Substitutions in a nanobody directed at a Pseudovibrio Hpt domain

The target is an Hpt (histidine phosphotransfer) domain-containing protein from Pseudovibrio. The site is mostly helical, with nonpolar residues such as Val14, Leu21, Val25 and Met28, exposed backbone at Gly58 and Gly62, several charged side chains, and a loop carrying Phe16.

Target sequence: MTVQKMDWSHLDRVTFGDASLQKQVLTMFCDQARDFIEQLRVVNASDEAVTILHTLKGSSRGIGANDLADFVEEEEMRCLAGEMIRLDDLFAEIRVVCEIIEGKAAS

Starting nanobody: EVQLVESGGGLVQPGGSLRLSCAASGFTFNDYGMSWVRQAPGKGLEWVSYIFPFFDVANYADSVKGRFTISRDNSKNTLYLQMNSLRAEDTASYYCAREPESETEGEVWGQGTLVTVSS

Folding the sequences together gives this model.
């Protein structure tokens, strides 16, 4: 069973194989995601939270983190239905992706 | 049905400008990265530019960097390519493309719009 949290072929295609641009975009994503986590601690179950989750979903898909994007989409739908966001689970999913990203950048 | 329809191509003199548009329908435009791709007569495909969803980041092929600007207007479901300082080698059919989010999605392309740069 192969579990891949990142679709690297997608990122390579959209960055035209430019490793410097890849590093820039991946760094921007992780900074954005960490900032969004902190915002969600404050604004859980609100219109602001839905906007944040929608943005995080799209950003995740844009860099090839499709499993994370699917999780965020579920949380967006839960939030729209008036349910509390599962913040600890969301943090864990973001951490997995960003550790993979930061591990690749350090090598 | 997912559709992309390009417009704005035409004949222009070297040094001139054109703005291409790509009207999108049948999908959530805001969630997708979008590309411009061109094919010069008798040549292969060349990815020209890409714009990420939700990031303030766009990417350009070296051949167009500084001359072309990709942008999107999510309220109109429209992708743009502003082409300045046009050269004869920019002559091509220009296609907009919705980049797939996963390996199970297909690429979506428009029909293309022809740009001819000639004296």
């Amino acid at each position: 069973m192969t579990v891949q949290k990142m679709d690297w072929s997608h990122l390579d295609r959209v960055t035209f194989g430019d490793a410097s641009l890849q590093k820039q975009v991946l760094t921007m994503f992780c900074d954005q995601a960490r900032d969004f986590i902190e915002q969600l601690r404050v604004v859980n179950a609100s219109d602001e939270a839905v906007t944040i989750l929608h943005t995080l979903k799209g950003s995740s898909r844009g860099i090839g983190a499709n499993d994370l994007a699917d999780f965020v989409e579920e949380e967006e739908m839960r939030c729209l239905a008036g349910e509390m966001i599962r913040l600890d689970d969301l943090f864990a999913e973001i951490r997995v992706v960003c550790e993979i990203i930061e591990g690749k950048a350090a090598s | 049905e997912v559709q992309l329809v390009e417009s704005g191509g035409g004949l222009v003199q070297p040094g001139g400008s054109l703005r291409l548009s790509c009207a999108a329908s049948g999908f959530t435009f805001n969630d997708y990265g979008m590309s411009w791709v061109r094919q010069a007569p008798g040549k292969g495909l060349e990815w020209v530019s890409y714009i990420f969803p939700f990031f303030d980041v766009a990417n350009y092929a070296d051949s167009v960097k500084g001359r072309f600007t990709i942008s999107r207007d999510n309220s109109k479901n429209t992708l743009y390519l502003q082409m300045n300082s046009l050269r004869a080698e920019d002559t091509a059919s220009y296609y907009c493309a919705r980049e797939p989010e996963s390996e199970t999605e297909g690429e979506v392309w428009g029909q293309g719009t022809l740009v001819t740069v000639s004296s």

Numbering runs sequentially along each chain, with no antibody scheme. Every structure and outcome here is computed, and none comes from an experiment. Each variant is built on and compared with the baseline, the best design up to that point. Substitutions are always in the binder.

The first variant changes phenylalanine 52 to glycine and phenylalanine 55 to threonine in CDR2. Phe52 rests on the target's Val14, Val25 and Gly62, and Phe55 on its Met28, Phe29 and Ser59. With both introduced, predicted affinity falls. No reliable placement of the binder emerges, probably because so much nonpolar surface is gone.

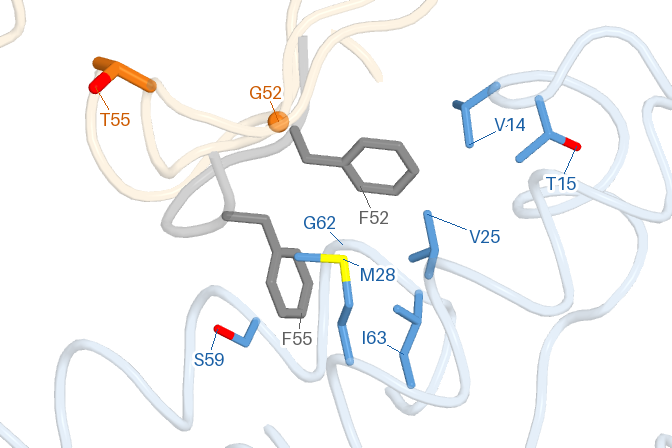
Phenylalanine 52 to glycine and phenylalanine 55 to threonine, laid onto the earlier pose near Val14, Val25 and Met28, with old side chains gray, new ones orange and target residues blue. Here and below, any dashes link polar atoms that lie close in one sampled model; the text counts only contacts that most of the models share.

Next is asparagine 59 to serine, also in CDR2. The asparagine hydrogen-bonds to the target's Thr15 backbone and touches Phe16 and Leu21. The computed result is much tighter binding, and this becomes the baseline. Serine bonds to the Val14 backbone instead and lies against Thr15 and Phe16, while the binder's Val57 reaches Leu21 and its Ala61 reaches Phe16. The shorter side chain seems to let the surfaces settle together.

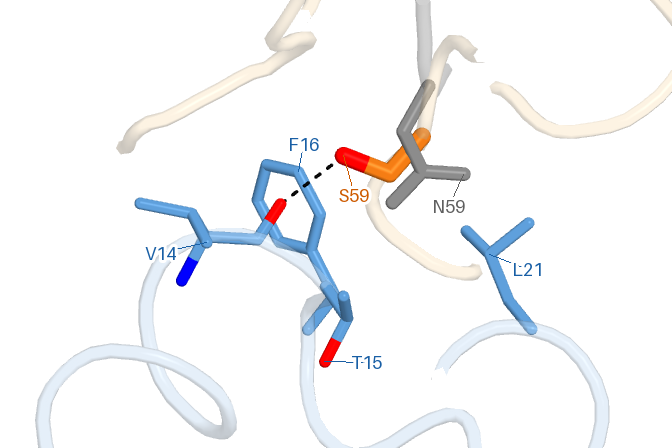
Asparagine 59 to serine beside target Val14, Thr15, Phe16 and Leu21.

Phenylalanine 54 to tyrosine alters a CDR2 ring lying over the target's Thr55 and Gly58. The binder is essentially unchanged in predicted binding, so phenylalanine stays. Tyrosine covers the same residues, and its hydroxyl apparently adds nothing.

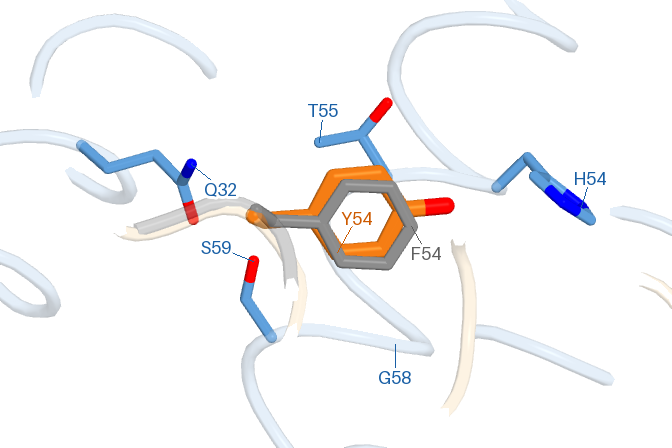
Phenylalanine 54 to tyrosine over target Thr55 and Gly58.

Valine 57 to proline replaces a CDR2 contact with the target's Leu21 and Met28. Modelled affinity drops. Proline meets Val25 and Met28 but misses Leu21, and its ring may also constrain the loop unfavorably.

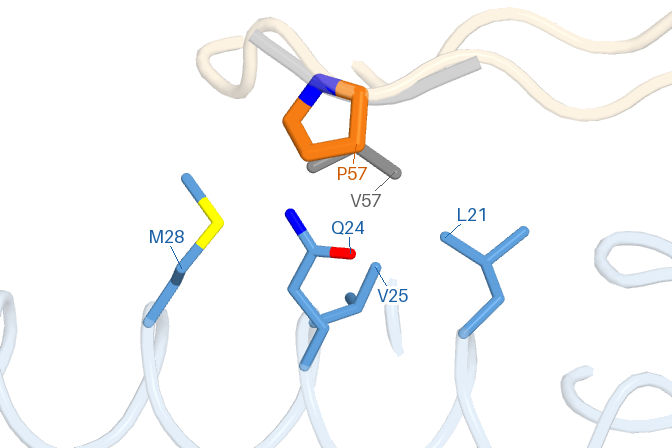
Valine 57 to proline near target Leu21, Val25 and Met28.

In CDR3, glutamate 101 to tyrosine changes a residue that now holds the target's Arg61 only through a backbone hydrogen bond. The prediction is tighter binding, and the tyrosine is carried forward. It lies against Arg61, and the binder's Pro53 gains Gly62, though Glu103 lets go of Asn66. An aromatic face plausibly suits the arginine better than a carboxylate that was forming no salt bridge.

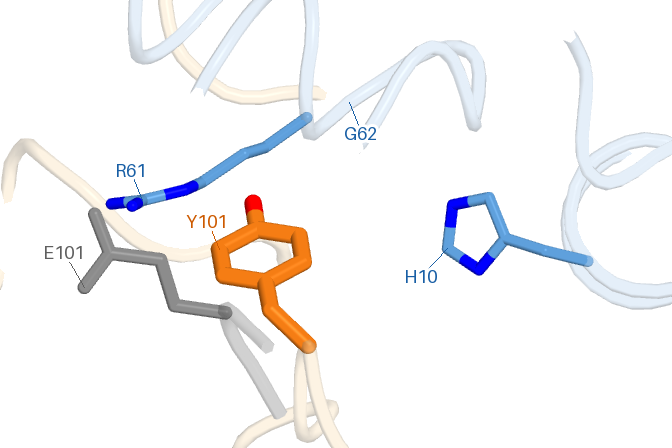
Glutamate 101 to tyrosine beside target Arg61, with the old binder laid onto the new pose.

Serine 59 to threonine adds a methyl to the binder residue that bonds to the target's Val14 backbone and touches Thr15 and Phe16. This variant is greatly impaired in predicted binding. Threonine keeps those contacts, but the binder's Phe55 loses Val25 and its Val57 loses Leu21, suggesting that the extra bulk displaces CDR2.

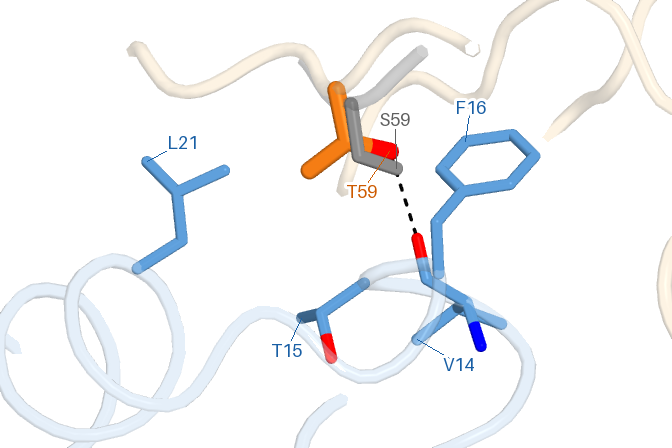
Serine 59 to threonine against target Val14, Thr15 and Phe16.

Serine 59 to asparagine restores the original residue at that same backbone contact. Computed affinity declines. Asparagine bonds to the backbone of both Val14 and Thr15 and reaches Leu21, yet the binder's Ala61 loses Phe16. Close fit appears to matter more here than added hydrogen bonding.

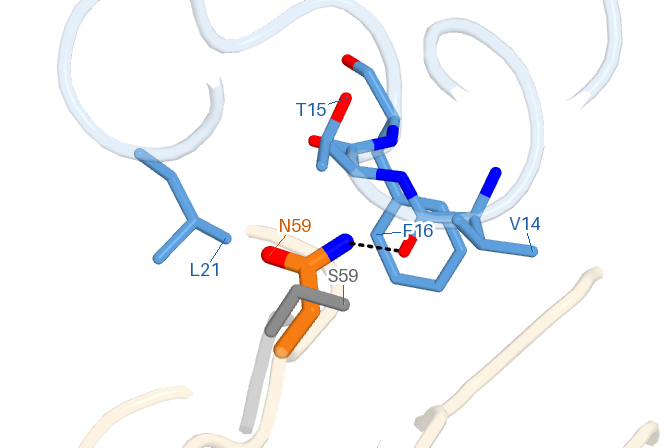
Serine 59 to asparagine near target Val14, Thr15, Phe16 and Leu21.

Valine 57 to alanine trims the side chain touching the target's Leu21 and Met28. The calculation gives weaker binding. Alanine only grazes Val25, and is probably too short to cover this nonpolar patch.

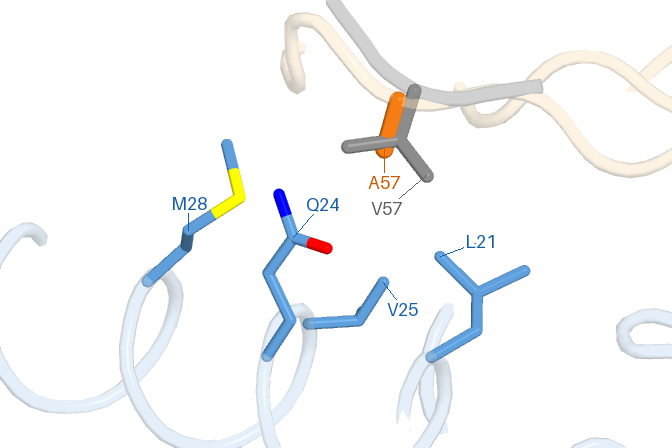
Valine 57 to alanine facing target Leu21, Val25 and Met28.

Phenylalanine 52 to asparagine is paired with phenylalanine 55 to serine. Between them, the rings span the target's Leu11, Val14, Thr15, Val25, Met28, Phe29, Gln32, Ser59 and Gly62. The binder is expected to bind far less well, and it cannot be placed with confidence. Small polar groups presumably cannot replace this packing, although the pairing hides each ring's share.

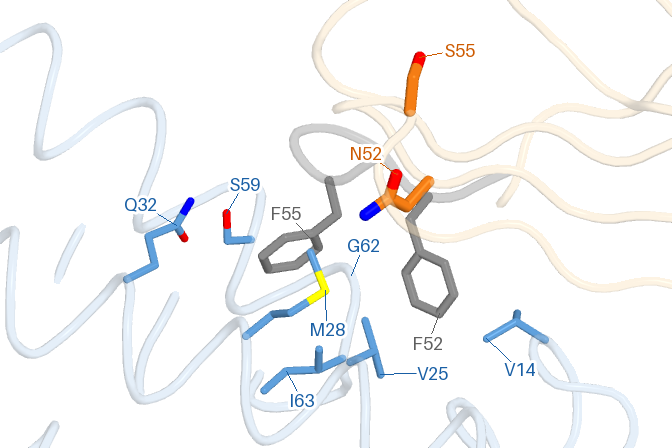
Phenylalanine 52 to asparagine and phenylalanine 55 to serine, laid onto the earlier pose near target Val14, Val25 and Met28.

Tyrosine 50 to methionine removes a CDR2 ring that touches the target's Val14. Predicted affinity goes down. Methionine reaches Val14 and Phe16, but the binder's Phe52 loses Leu11 and its Phe55 loses Val25. The rigid tyrosine may help position those rings.

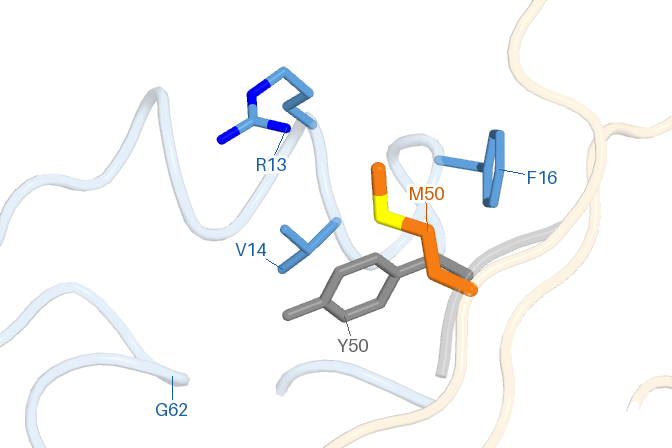
Tyrosine 50 to methionine near target Val14 and Phe16.

Serine 59 to leucine comes with tyrosine 101 to threonine, altering the contacts with the target's Val14 to Phe16 stretch and with Arg61. Computed binding is much weaker, with no dependable pose. Crowding at 59 and loss of the ring at 101 could both contribute.

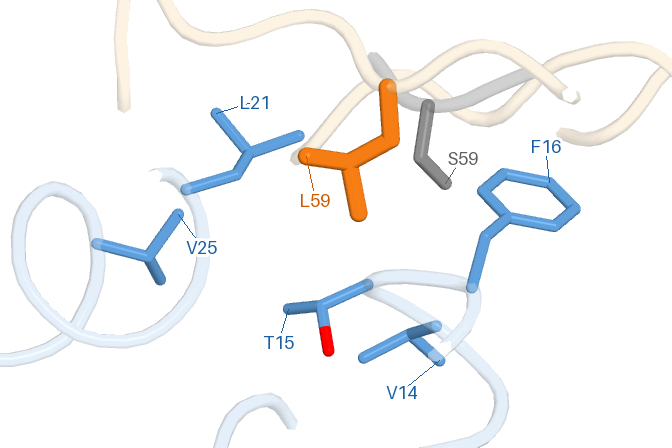
Serine 59 to leucine near target Val14, Thr15 and Phe16.

In CDR1, aspartate 31 to serine accompanies glycine 33 to methionine. The aspartate hydrogen-bonds to the target's His54, while the glycine makes no steady contact. Carrying both, the binder improves in predicted binding and becomes the baseline. Met33 reaches Val14 and Gly62, Ser31 still touches His54, and the binder's Thr28 and Asn30 now engage that histidine, although its Glu99 loses a salt bridge to Arg13. Methionine may be filling empty space, but neither substitution is tested alone.

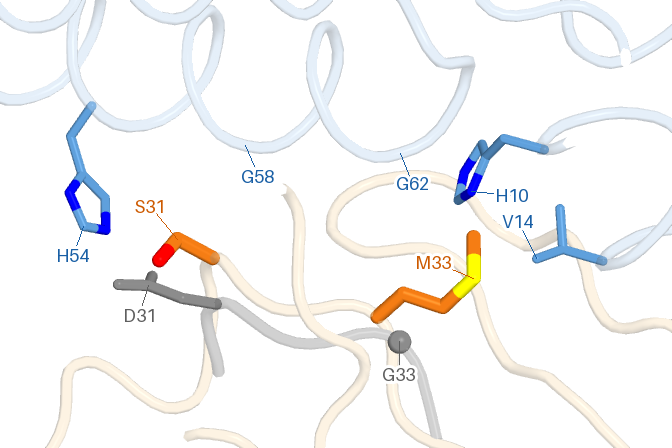
Aspartate 31 to serine and glycine 33 to methionine near target Val14, His54 and Gly62.

Threonine 28 to asparagine changes a CDR1 contact with the target's His54. Modelled affinity holds steady, and threonine stays. Asparagine adds a hydrogen bond to the histidine, perhaps worth little where water can compete.

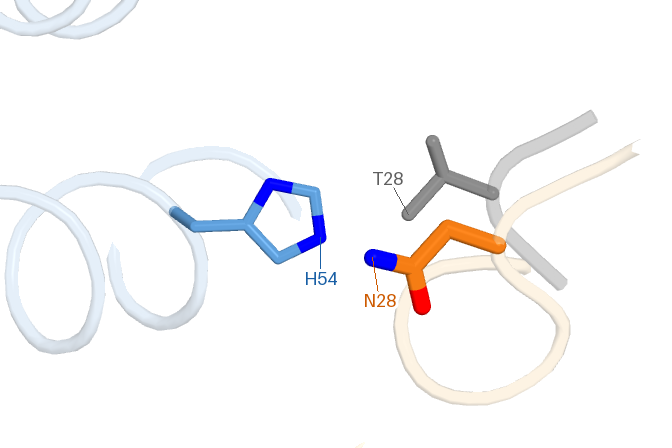
Threonine 28 to asparagine beside target His54.

Serine 59 to asparagine and tyrosine 101 to glutamate revert the residues at the target's Val14 backbone and Arg61. The computed outcome is far weaker binding. Asn59 bonds to the Thr15 backbone and Glu101 still meets Arg61, but the binder's Trp47 loses Phe16 and its Asn30 loses the bond to His54. This agrees with the earlier single substitutions at both positions.

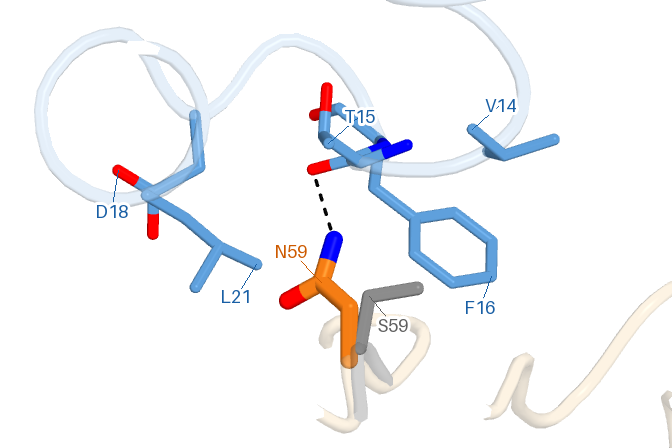
Serine 59 to asparagine among target Val14, Thr15, Phe16 and Leu21.

Phenylalanine 55 to tyrosine adds a hydroxyl to the ring set among the target's Val25, Met28, Phe29, Gln32 and Ser59. The variant is impaired in predicted binding. Tyrosine hydrogen-bonds to Gln32 but gives up Val25 and the target's Ser59, so accommodating the hydroxyl probably shifts the ring out of its seat.

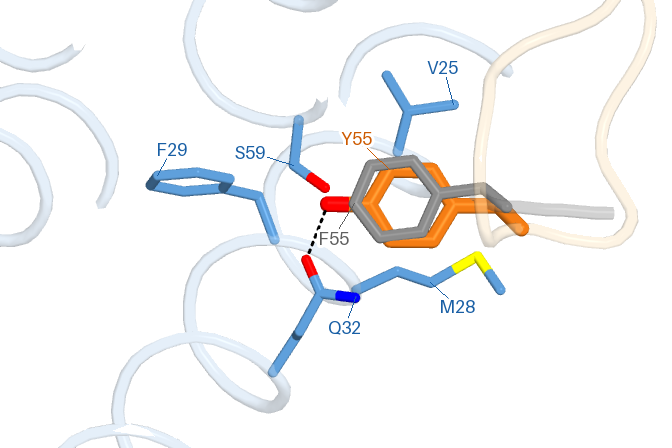
Phenylalanine 55 to tyrosine among target Val25, Met28, Phe29 and Gln32.

Serine 102 to arginine and glutamate 103 to glycine change CDR3 residues that have no steady contact in this baseline. Predicted affinity rises, and both are kept. Arg102 lies against the target's Asn66 and forms salt bridges with Asp67 and Asp70, while Gly103 stays out of contact. The binder's Tyr50 and Glu99 engage Arg13, as Thr28 and Ser31 leave His54. Charge complementarity is a likely reason, though removing the glutamate may matter as much as adding the arginine.

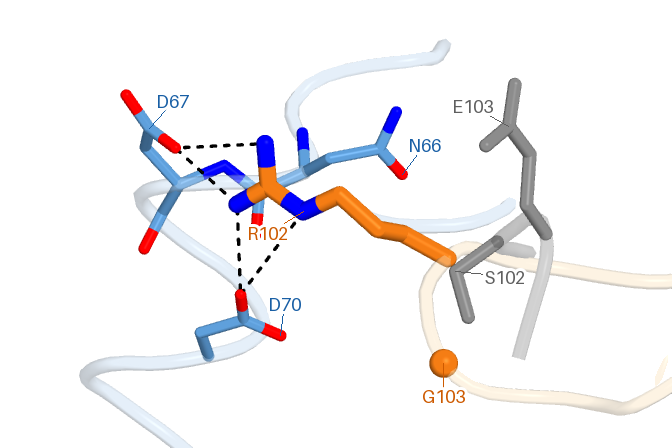
Serine 102 to arginine and glutamate 103 to glycine near target Asn66, Asp67 and Asp70.

Phenylalanine 54 to tyrosine, over the target's Thr55 and Gly58, is combined with serine 59 to glutamine, at the Val14 backbone. The model gives weaker binding. Tyr54 keeps the same partners, while Gln59 trades the backbone bond for one to Asp18, and the binder's Trp47 loses Phe16. Since the tyrosine alone was neutral earlier, glutamine is the likelier cause.

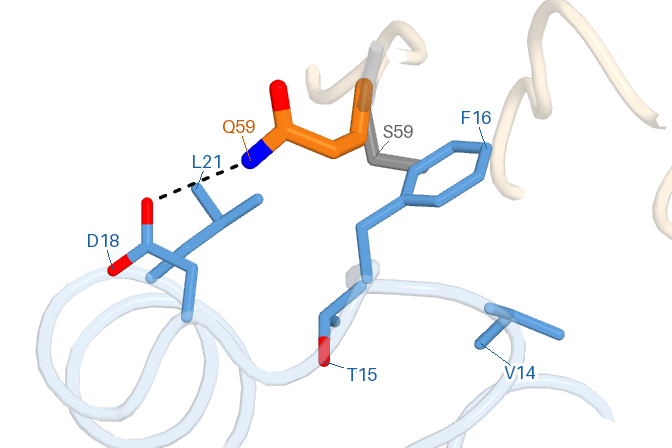
Serine 59 to glutamine near target Val14, Phe16, Asp18 and Leu21.

Methionine 33 to leucine comes with valine 57 to arginine. The methionine touches the target's Val14 and Gly62, and the valine its Leu21, Val25 and Met28. Predicted binding is about the same, so the baseline stands. Both new residues keep these contacts, and Arg57 adds a hydrogen bond to Gln24. Its aliphatic stem may stand in for valine, though the two substitutions could also offset each other.

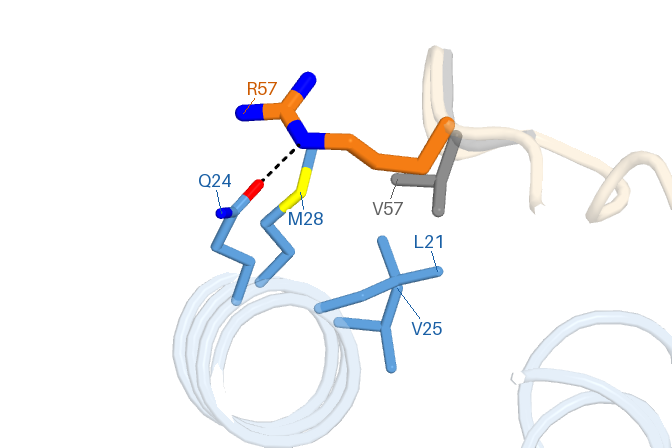
Valine 57 to arginine near target Leu21, Gln24, Val25 and Met28.

The best design carries Ser31, Met33, Ser59, Tyr101, Arg102 and Gly103. It is predicted to bind far better than the start, with a confidently modelled interface.

Final nanobody: EVQLVESGGGLVQPGGSLRLSCAASGFTFNSYMMSWVRQAPGKGLEWVSYIFPFFDVASYADSVKGRFTISRDNSKNTLYLQMNSLRAEDTASYYCAREPYRGTEGEVWGQGTLVTVSS

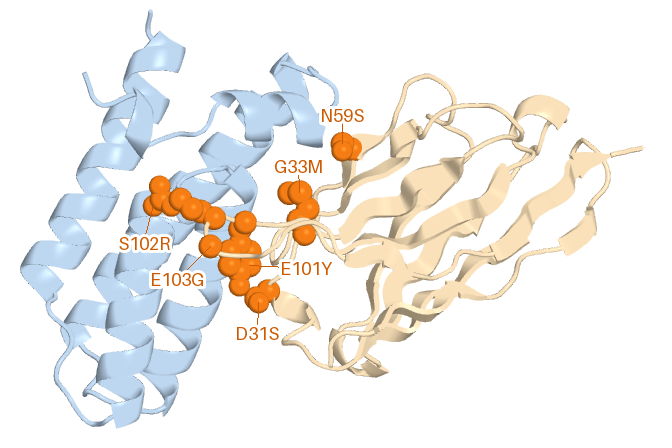
The final complex, with the target pale blue, the binder pale orange and side chains that differ from the start as orange spheres.

For this target, the predictions favor an aromatic CDR2 core, with the binder's Phe52 and Phe55 on the surface from Val14 to Met28 and Gly62, Tyr50 beside them, and either phenylalanine or tyrosine at 54. Binder position 57 seems to need enough nonpolar reach to cover Leu21 and Met28, and position 59 does best as serine, close to the Val14 backbone and Phe16. Around this core they favor a ring at 101 against the target's Arg61 and, on the evidence of paired substitutions, a sizeable aliphatic residue at 33 and arginine at 102 facing Asp67 and Asp70. They argue against stripping out the rings at 52 and 55, anything larger than serine at 59, proline or alanine at 57, methionine at 50, and hydrogen bonds gained at the cost of close packing.